Editing a minibinder against a LytTR-type domain

The binder covers an exposed strand edge, the neighboring side chains and part of the N-terminal segment of its target, an HTH LytTR-type domain-containing protein from Arcticibacterium luteifluviistationis. All structures and outcomes here are model predictions, and none comes from an experiment.

Target sequence, possibly one domain of the protein: MKILNQPKFLNQTEPSMISHLQASSNYTVLTMKNGKKLISAYHLKTFEILFSDEDFIRINRANLVNSSFIKRTVLSDHGIYIQLKNKEEILIPRRRKAMLQEKYPNLFTTSQTTL

Starting binder: QSEEEKEFLKILRKDFYGMLKVIEKNYISKLSKSVVKKIEKLIDKGKVKKVMKYFNKQGFEVIPKADPPMLEELINQ

Co-folded model of the target and the binder:
């Protein structure tokens, strides 16, 4: 039986160690829990598929986020964004809110922060 | 060792300066011209592991792309 080929880094790296992934030009930049950055030639969509059984959320075109590293969802006069545990902020586009709320209802049920 | 490294070498020869832009965007300072020239020579010689070593000195680990047939088939489903 032949094992599905995947990037070698995934053989030795737990997805739980990844904070979030960002599309940047033709590359994907992975930010690890410890703050280190990795640069991959795989597109963000490839990681979205590879991690489909993991707790990652595609927030927008450029950002795939480990849900375990989301500190809170913030509602403000200027929009809705995800605040990560390392204080990075990721905008939730208005057009994606309804789909994200339907697919990930827990993302929005605890957000009572007022700015 | 070789399939991921072969694919990475193809990417470096095709898009080295594009990859540099991504590295420099995520790092406070640019790589010096002398380091960039050394990396270019290593790319010309096909010395992929040495190129990866220079990127690692800048705090980046570069993940070579591989297109295994089963992964591509899965994506297209």
């Amino acid at each position: 039986m032949k094992i599905l080929n995947q990037p070698k880094f995934l053989n030795q790296t737990e997805p739980s160690m990844i904070s979030h992934l960002q599309a940047s030009s033709n590359y994907t930049v992975l930010t690890m829990k410890n703050g280190k950055k990795l640069i991959s030639a795989y597109h963000l969509k490839t990681f979205e598929i590879l991690f489909s059984d993991e707790d990652f959320i595609r927030i927008n075109r450029a950002n795939l986020v480990n849900s375990s590293f989301i500190k809170r969802t913030v509602l403000s006069d200027h929009g809705i964004y995800i605040q990560l545990k390392n204080k990075e902020e990721i905008l939730i586009p208005r057009r994606r809110k309804a789909m994200l709320q339907e697919k990930y209802p827990n993302l929005f049920t605890t957000s009572q922060t007022t700015l | 060792q070789s399939e991921e490294e072969k694919e990475f070498l193809k990417i470096l020869r095709k898009d080295f300066y594009g990859m540099l832009k991504v590295i420099e965007k995520n790092y406070i300072s640019k790589l010096s011209k002398s380091v960039v020239k050394k990396i270019e020579k290593l790319i010309d010689k096909g010395k992929v592991k040495k190129v990866m070593k220079y990127f690692n000195k800048q705090g980046f680990e570069v993940i070579p792309k591989a297109d295994p047939p089963m992964l591509e088939e899965l994506i297209n489903q």

The binder's strand pairs with the target's strand around I39, while its first helix lies across target S24 and Y27. Both chains have a Y27, so each is labeled. Every edit is to the binder, and each design is compared with the baseline, the best design so far.

1. G59F, F60M, E61R and L74F alter the starting binder. G59 grazes target K37, F60 rests on I39, and L74 brushes L4, while E61 pairs with the target's strand and forms a salt bridge with K36. The set is predicted to destabilize the complex greatly, and no reliable pose emerges. An arginine facing target K36 may be repelled, though any of the edits could contribute.

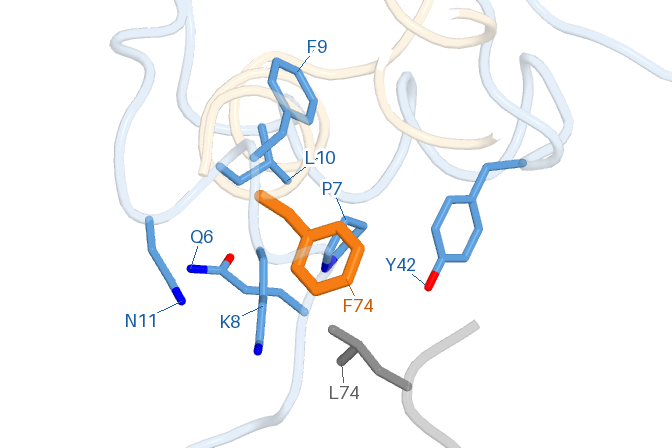
L74F near target P7, F9 and Y42, with the variant laid onto the earlier pose; close-ups show the old side chain gray, the new one orange and target residues blue. These views use one predicted model apiece and draw its polar contacts as dashes; the text follows the consensus of the predictions, so the two can differ.

2. G18A, D67W and I75L replace a glycine skimming target Y27, a loop aspartate with no steady partner and an isoleucine against target I49. Strong destabilization is predicted. The binder cannot be placed with confidence, so there are no new contacts to explain the result.

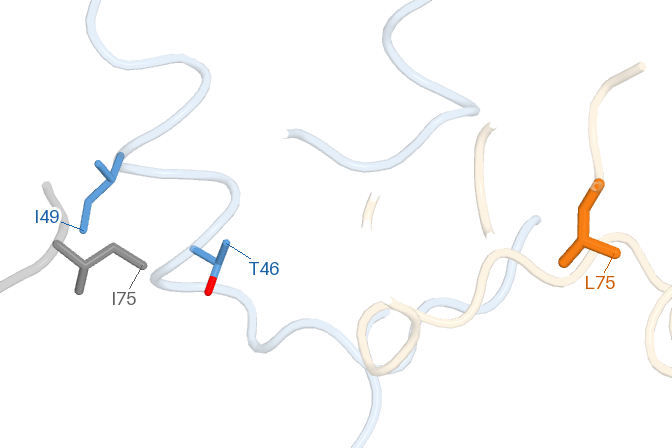
I75L near target T46 and I49, with the variant laid onto the earlier pose.

3. V36I and E40K change second-helix residues that make no steady contact with the target. The pair is predicted to stabilize the complex greatly and becomes the baseline. Neither new residue reaches the target, but the pose shifts. Binder D15 settles against target Y27 and binder M19 gains I39 and A41, while contacts with target K8, V29 and Y42 are lost. The benefit is presumably indirect, perhaps through the binder's own packing or charge.

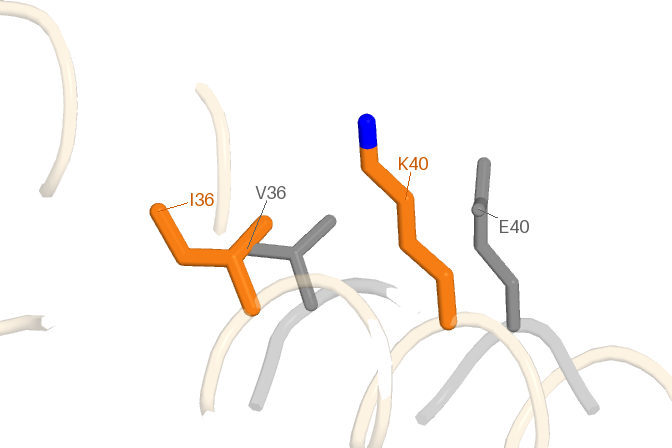
V36I and E40K, with the old binder laid onto the new pose and no target residue close enough to draw.

4. Next come Y27F, N56K and P64F. Binder Y27 lies against target V29 and K37, N56 grazes K36, and P64 brushes A41 and Y42. Together the edits are predicted to destabilize the complex. F27 keeps the tyrosine's partners, K56 makes no steady contact and F64 stays peripheral. Binder G59 loses its backbone hydrogen bond to target K37 and E61 leaves L38, suggesting looser strand pairing.

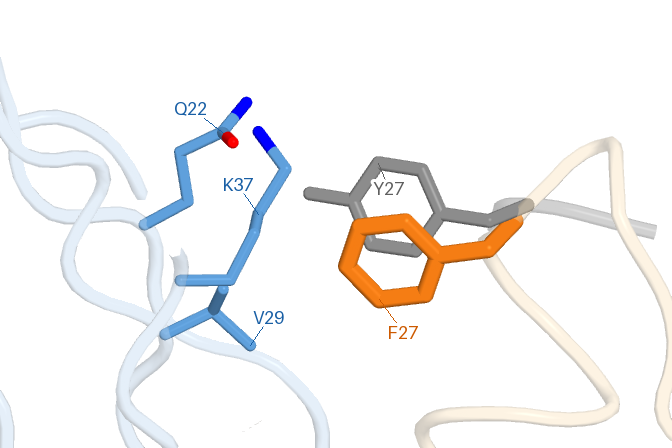
Y27F beside target Q22, V29 and K37.

5. F8A and Q58N change residues without steady target contacts, and P64F again replaces the proline near target A41 and Y42. This design is predicted to stabilize the complex and becomes the baseline. A8 and N58 stay off the interface and F64 makes only glancing contact, leaving the gain unexplained. P64F is evidently tolerated, which directs suspicion in design 4 toward Y27F or N56K.

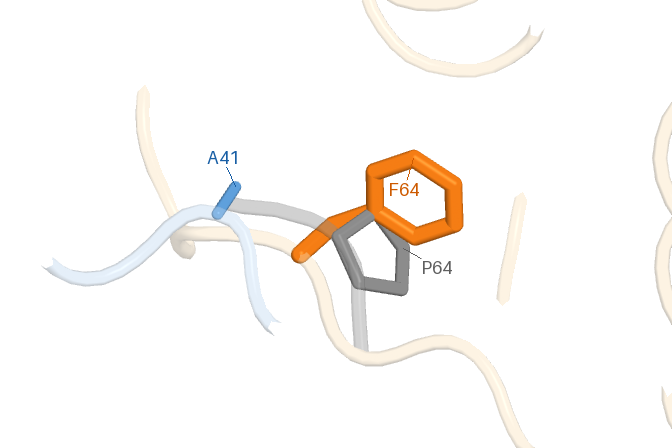
P64F beside target A41.

6. K14E and K25A alter helix residues that skim target Y27 and S24, respectively. I63F replaces a strand residue nestled among target F9, L38, S40 and Y42. The prediction is a destabilized complex. E14 stays marginal and A25 loses touch. F63 keeps its backbone hydrogen bonds but gives up target S40 and Y42, so a rigid ring may fit this hollow less well than branched isoleucine.

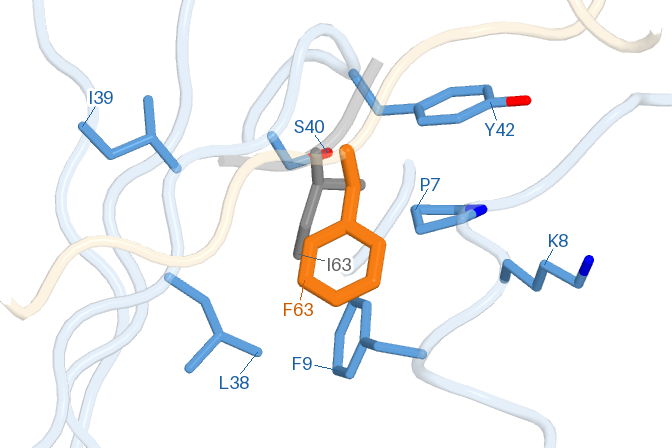
I63F among target F9, L38, S40 and Y42.

7. This design combines Y27L, N56Q, E61D and K65H. In the baseline, binder Y27 covers target V29 and K37, N56 hydrogen-bonds to K36, E61 pairs with K37 and I39, and K65 leans on A41 and Y42. The edits are predicted to destabilize the complex severely. D61 gains a salt bridge to target K36 and H65 bonds to the backbone of A41, but L27 and Q56 lose their partners. Those losses seem to outweigh the new polar contacts.

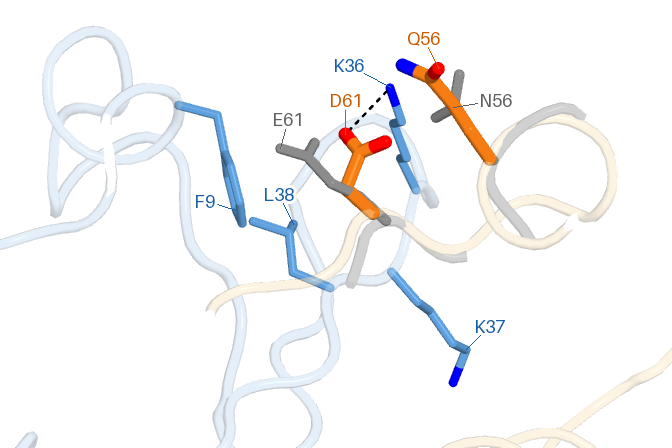
E61D and N56Q near target K36, K37 and L38.

8. R13K and I75M change residues currently off the interface, while V62L and A66T change residues that graze target I39 and Y42, respectively. Predicted to stabilize the complex, the set becomes the baseline. K13 and M75 make no steady contact, T66 brushes target Q6, and L62 now sits firmly against I39. Binder M19 also gains target S40, and D67 hydrogen-bonds to N5. Leucine's longer reach may improve the cover over I39, though no design isolates it.

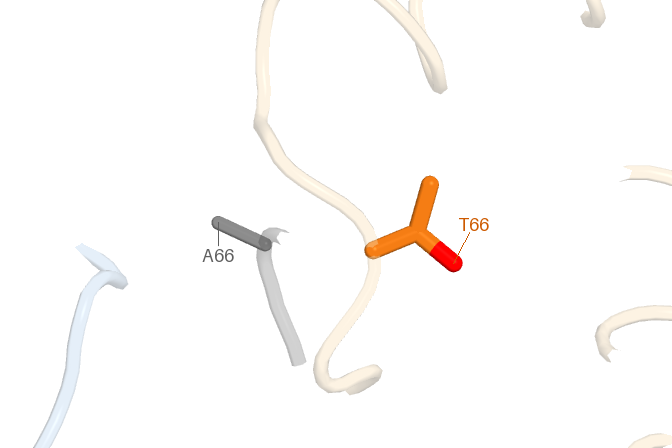
A66T, with no target residue close enough to draw.

9. D15Q and V22A edit the first helix, where D15 hydrogen-bonds to target Y27 and V22 lies against that tyrosine and S24. A large destabilization is predicted. Q15 moves to target A41, and binder M19 loses S40 and A41. A22 keeps its neighbors and adds a backbone hydrogen bond to target S24. The short aspartate's hold on the tyrosine probably helps seat the helix.

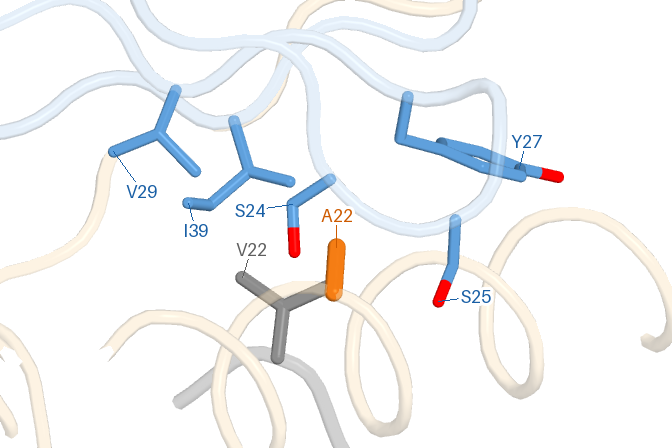
V22A near target S24, Y27 and I39.

10. D15E and V22A revisit the residues facing target Y27, joined by E61T and F64Y. Binder E61 forms a salt bridge with target K36, and the backbone of F64 bonds to Q6. The complex is predicted to be strongly destabilized. E15 leaves target Y27 for A41, so keeping the charge does not preserve the contact. A22 bonds to target S24 but no longer nestles against it, and Y64 keeps the Q6 bond. T61 retains strand pairing without the salt bridge, another plausible cost.

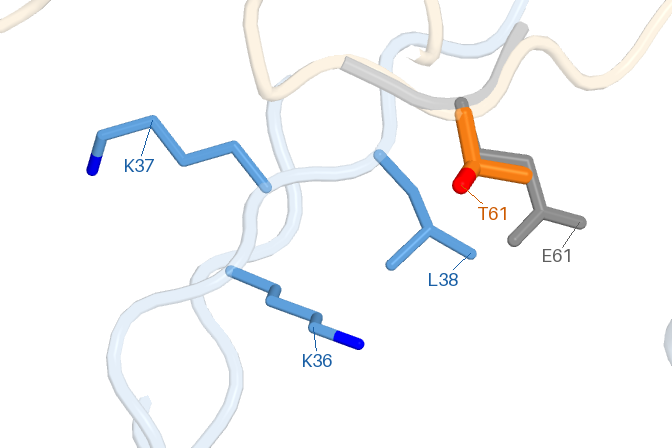
E61T beside target K36, K37 and L38.

11. Y27K, G59R and T66V replace the binder tyrosine over target V29 and K37, the glycine bonded to K37's backbone and a threonine skimming Q6. These edits are predicted to destabilize the complex sharply. The pose shifts: K27 disengages, R59 only grazes target K36, V66 meets M1, and the hydrogen bonds to N5 and Q6 disappear. Added positive charge probably suits the target's lysine pair poorly.

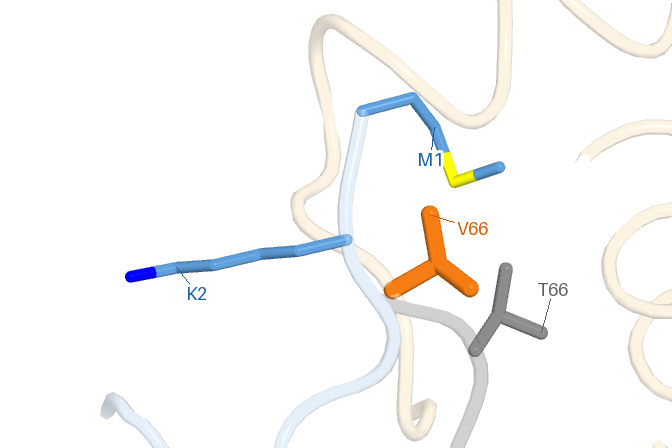
T66V near target M1 and K2.

12. M19H, V22S, Y27K and D67K are made together. Binder M19 spans target Y27, I39, S40 and A41, with V22 beside it on S24 and the same tyrosine. Binder Y27 covers target V29 and K37, and D67 bonds to N5. Heavy destabilization is predicted, with no dependable pose. Polar replacements likely strip away much of the binder's hydrophobic contact surface.

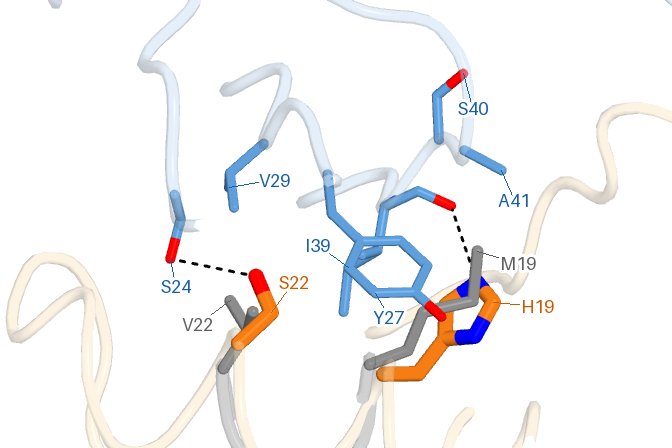
M19H and V22S near target S24, Y27, I39 and A41.

13. Y27F, F60K and I63V change the binder rings flanking target K37 and the isoleucine in the hollow by target F9. The design is predicted to destabilize the complex substantially. F27 keeps its partners and adds target I39, but K60 makes no steady contact, and V63 loses Q6, L38 and Y42. Valine appears too small for the hollow, and lysine a poor substitute for a ring against nonpolar I39.

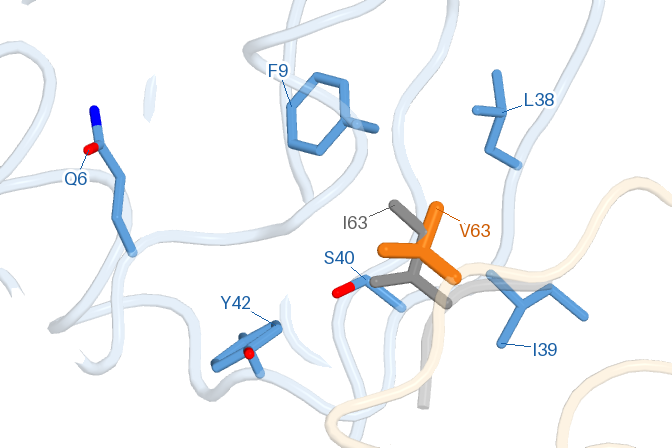
I63V among target Q6, F9, L38 and Y42.

14. K14Y and D15E alter the residues that respectively graze and hydrogen-bond to target Y27, while F60L replaces the ring against target K37 and I39. Again, a large destabilization is predicted. Y14 stays marginal, and E15 leans on target A41 with only a backbone bond to the tyrosine. L60 disengages, and binder I28 takes over target V29 and K37 from binder Y27. Hydrophobicity alone may not suffice at position 60.

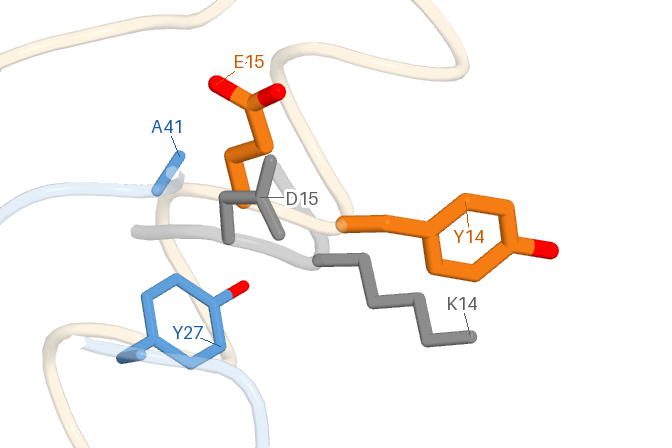
D15E and K14Y near target Y27 and A41.

15. I23L and L62I swap isomers at positions touching target I39. They come with Y27H, over target V29 and K37, and F64M, where the backbone bonds to Q6. The combination is predicted to destabilize the complex greatly. L23 keeps its contact, but I62 only skims target I39, H27 disengages, and the bonds to Q6 and N5 vanish. Side-chain shape seems to matter even among similar residues.

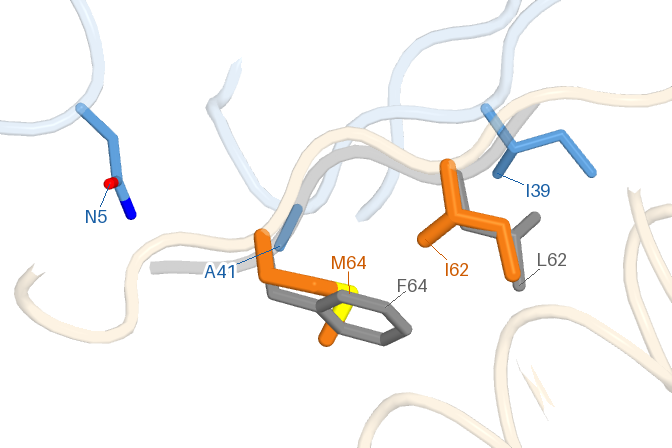
F64M and L62I near target N5, I39 and A41.

16. Y27F removes the hydroxyl from the ring over target V29 and K37, and K65P replaces the lysine along target A41 and Y42. The pair is predicted to destabilize the complex severely. Both new residues keep those partners, yet binder F64 and D67 lose their bonds to target Q6 and N5. Proline may constrain the loop, but Y27F also appears in designs 4 and 13, so the missing hydroxyl remains a suspect.

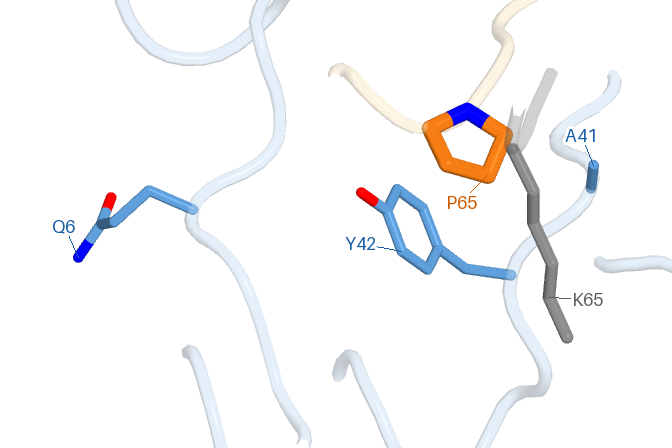
K65P near target Q6, A41 and Y42.

17. This design carries D15E, N26Q, Y27E and E61Y. Binder D15 and N26 hydrogen-bond to target Y27 and S24, respectively, binder Y27 covers V29 and K37, and E61 bridges to K36. The predicted result is a greatly destabilized complex. Q26 keeps target S24, but E15 moves to A41 and E27 finds no partner. Y61 trades the salt bridge for a hydrogen bond and loses backbone pairing with target K37. Several anchors appear to weaken together.

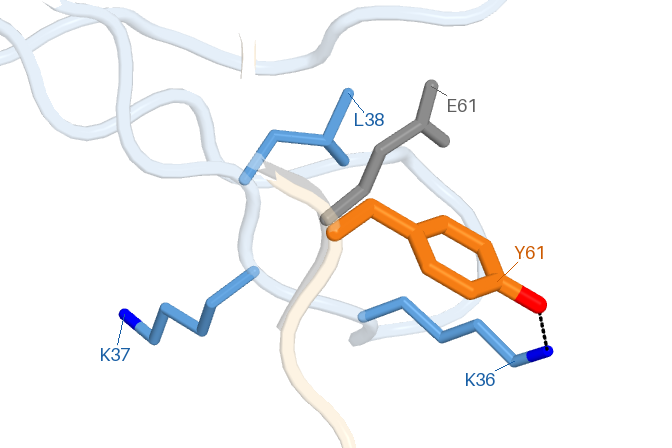
E61Y beside target K36, K37 and L38.

18. D15V and I63Y replace the aspartate bonded to target Y27 and the isoleucine enclosed by target Q6, F9, L38, S40 and Y42. The edits are predicted to destabilize the complex strongly, and the binder has no trustworthy placement. Valine cannot make the side-chain hydrogen bond, and tyrosine may crowd the hollow.

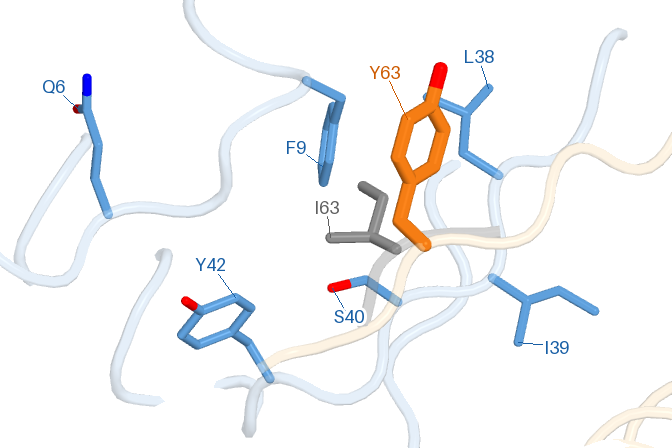
I63Y among target Q6, F9, L38 and Y42.

Design 8 is the best overall and is predicted to form a far more stable complex than the starting binder, with a confidently modeled interface. It carries V36I and E40K from design 3, F8A, Q58N and P64F from design 5, and its own R13K, V62L, A66T and I75M.

Final binder: QSEEEKEALKILKKDFYGMLKVIEKNYISKLSKSVIKKIKKLIDKGKVKKVMKYFNKNGFELIFKTDPPMLEELMNQ

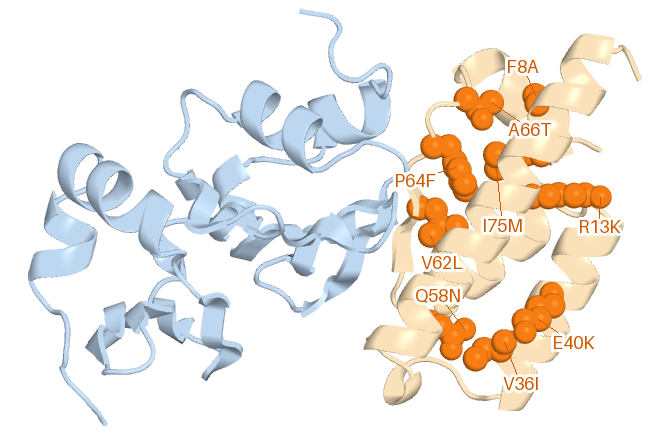
The final complex, with the target pale blue, the binder pale orange and side chains that differ from the start as orange spheres.

The predictions favor a binder that pairs its backbone with target K37, I39 and A41 and covers target I39 with nonpolar side chains, here M19, I23, F60 and L62. They favor isoleucine at binder position 63 for the hollow by target F9, and a short aspartate at 15 with valine at 22 against target Y27. Near the target's lysines, the preferred binder residues are tyrosine at 27, glycine at 59 and glutamate at 61. N26 and the loop at 64–67 add hydrogen bonds to target S24, Q6 and N5.

The predictions disfavor positive charge near target K36 and K37, losing the binder's rings at 27 or 60, lengthening D15 and resizing I63. Because edits always come in groups, these preferences are inferences. The predicted gains come from designs that keep these anchors and mostly change residues at the rim of the interface or away from it.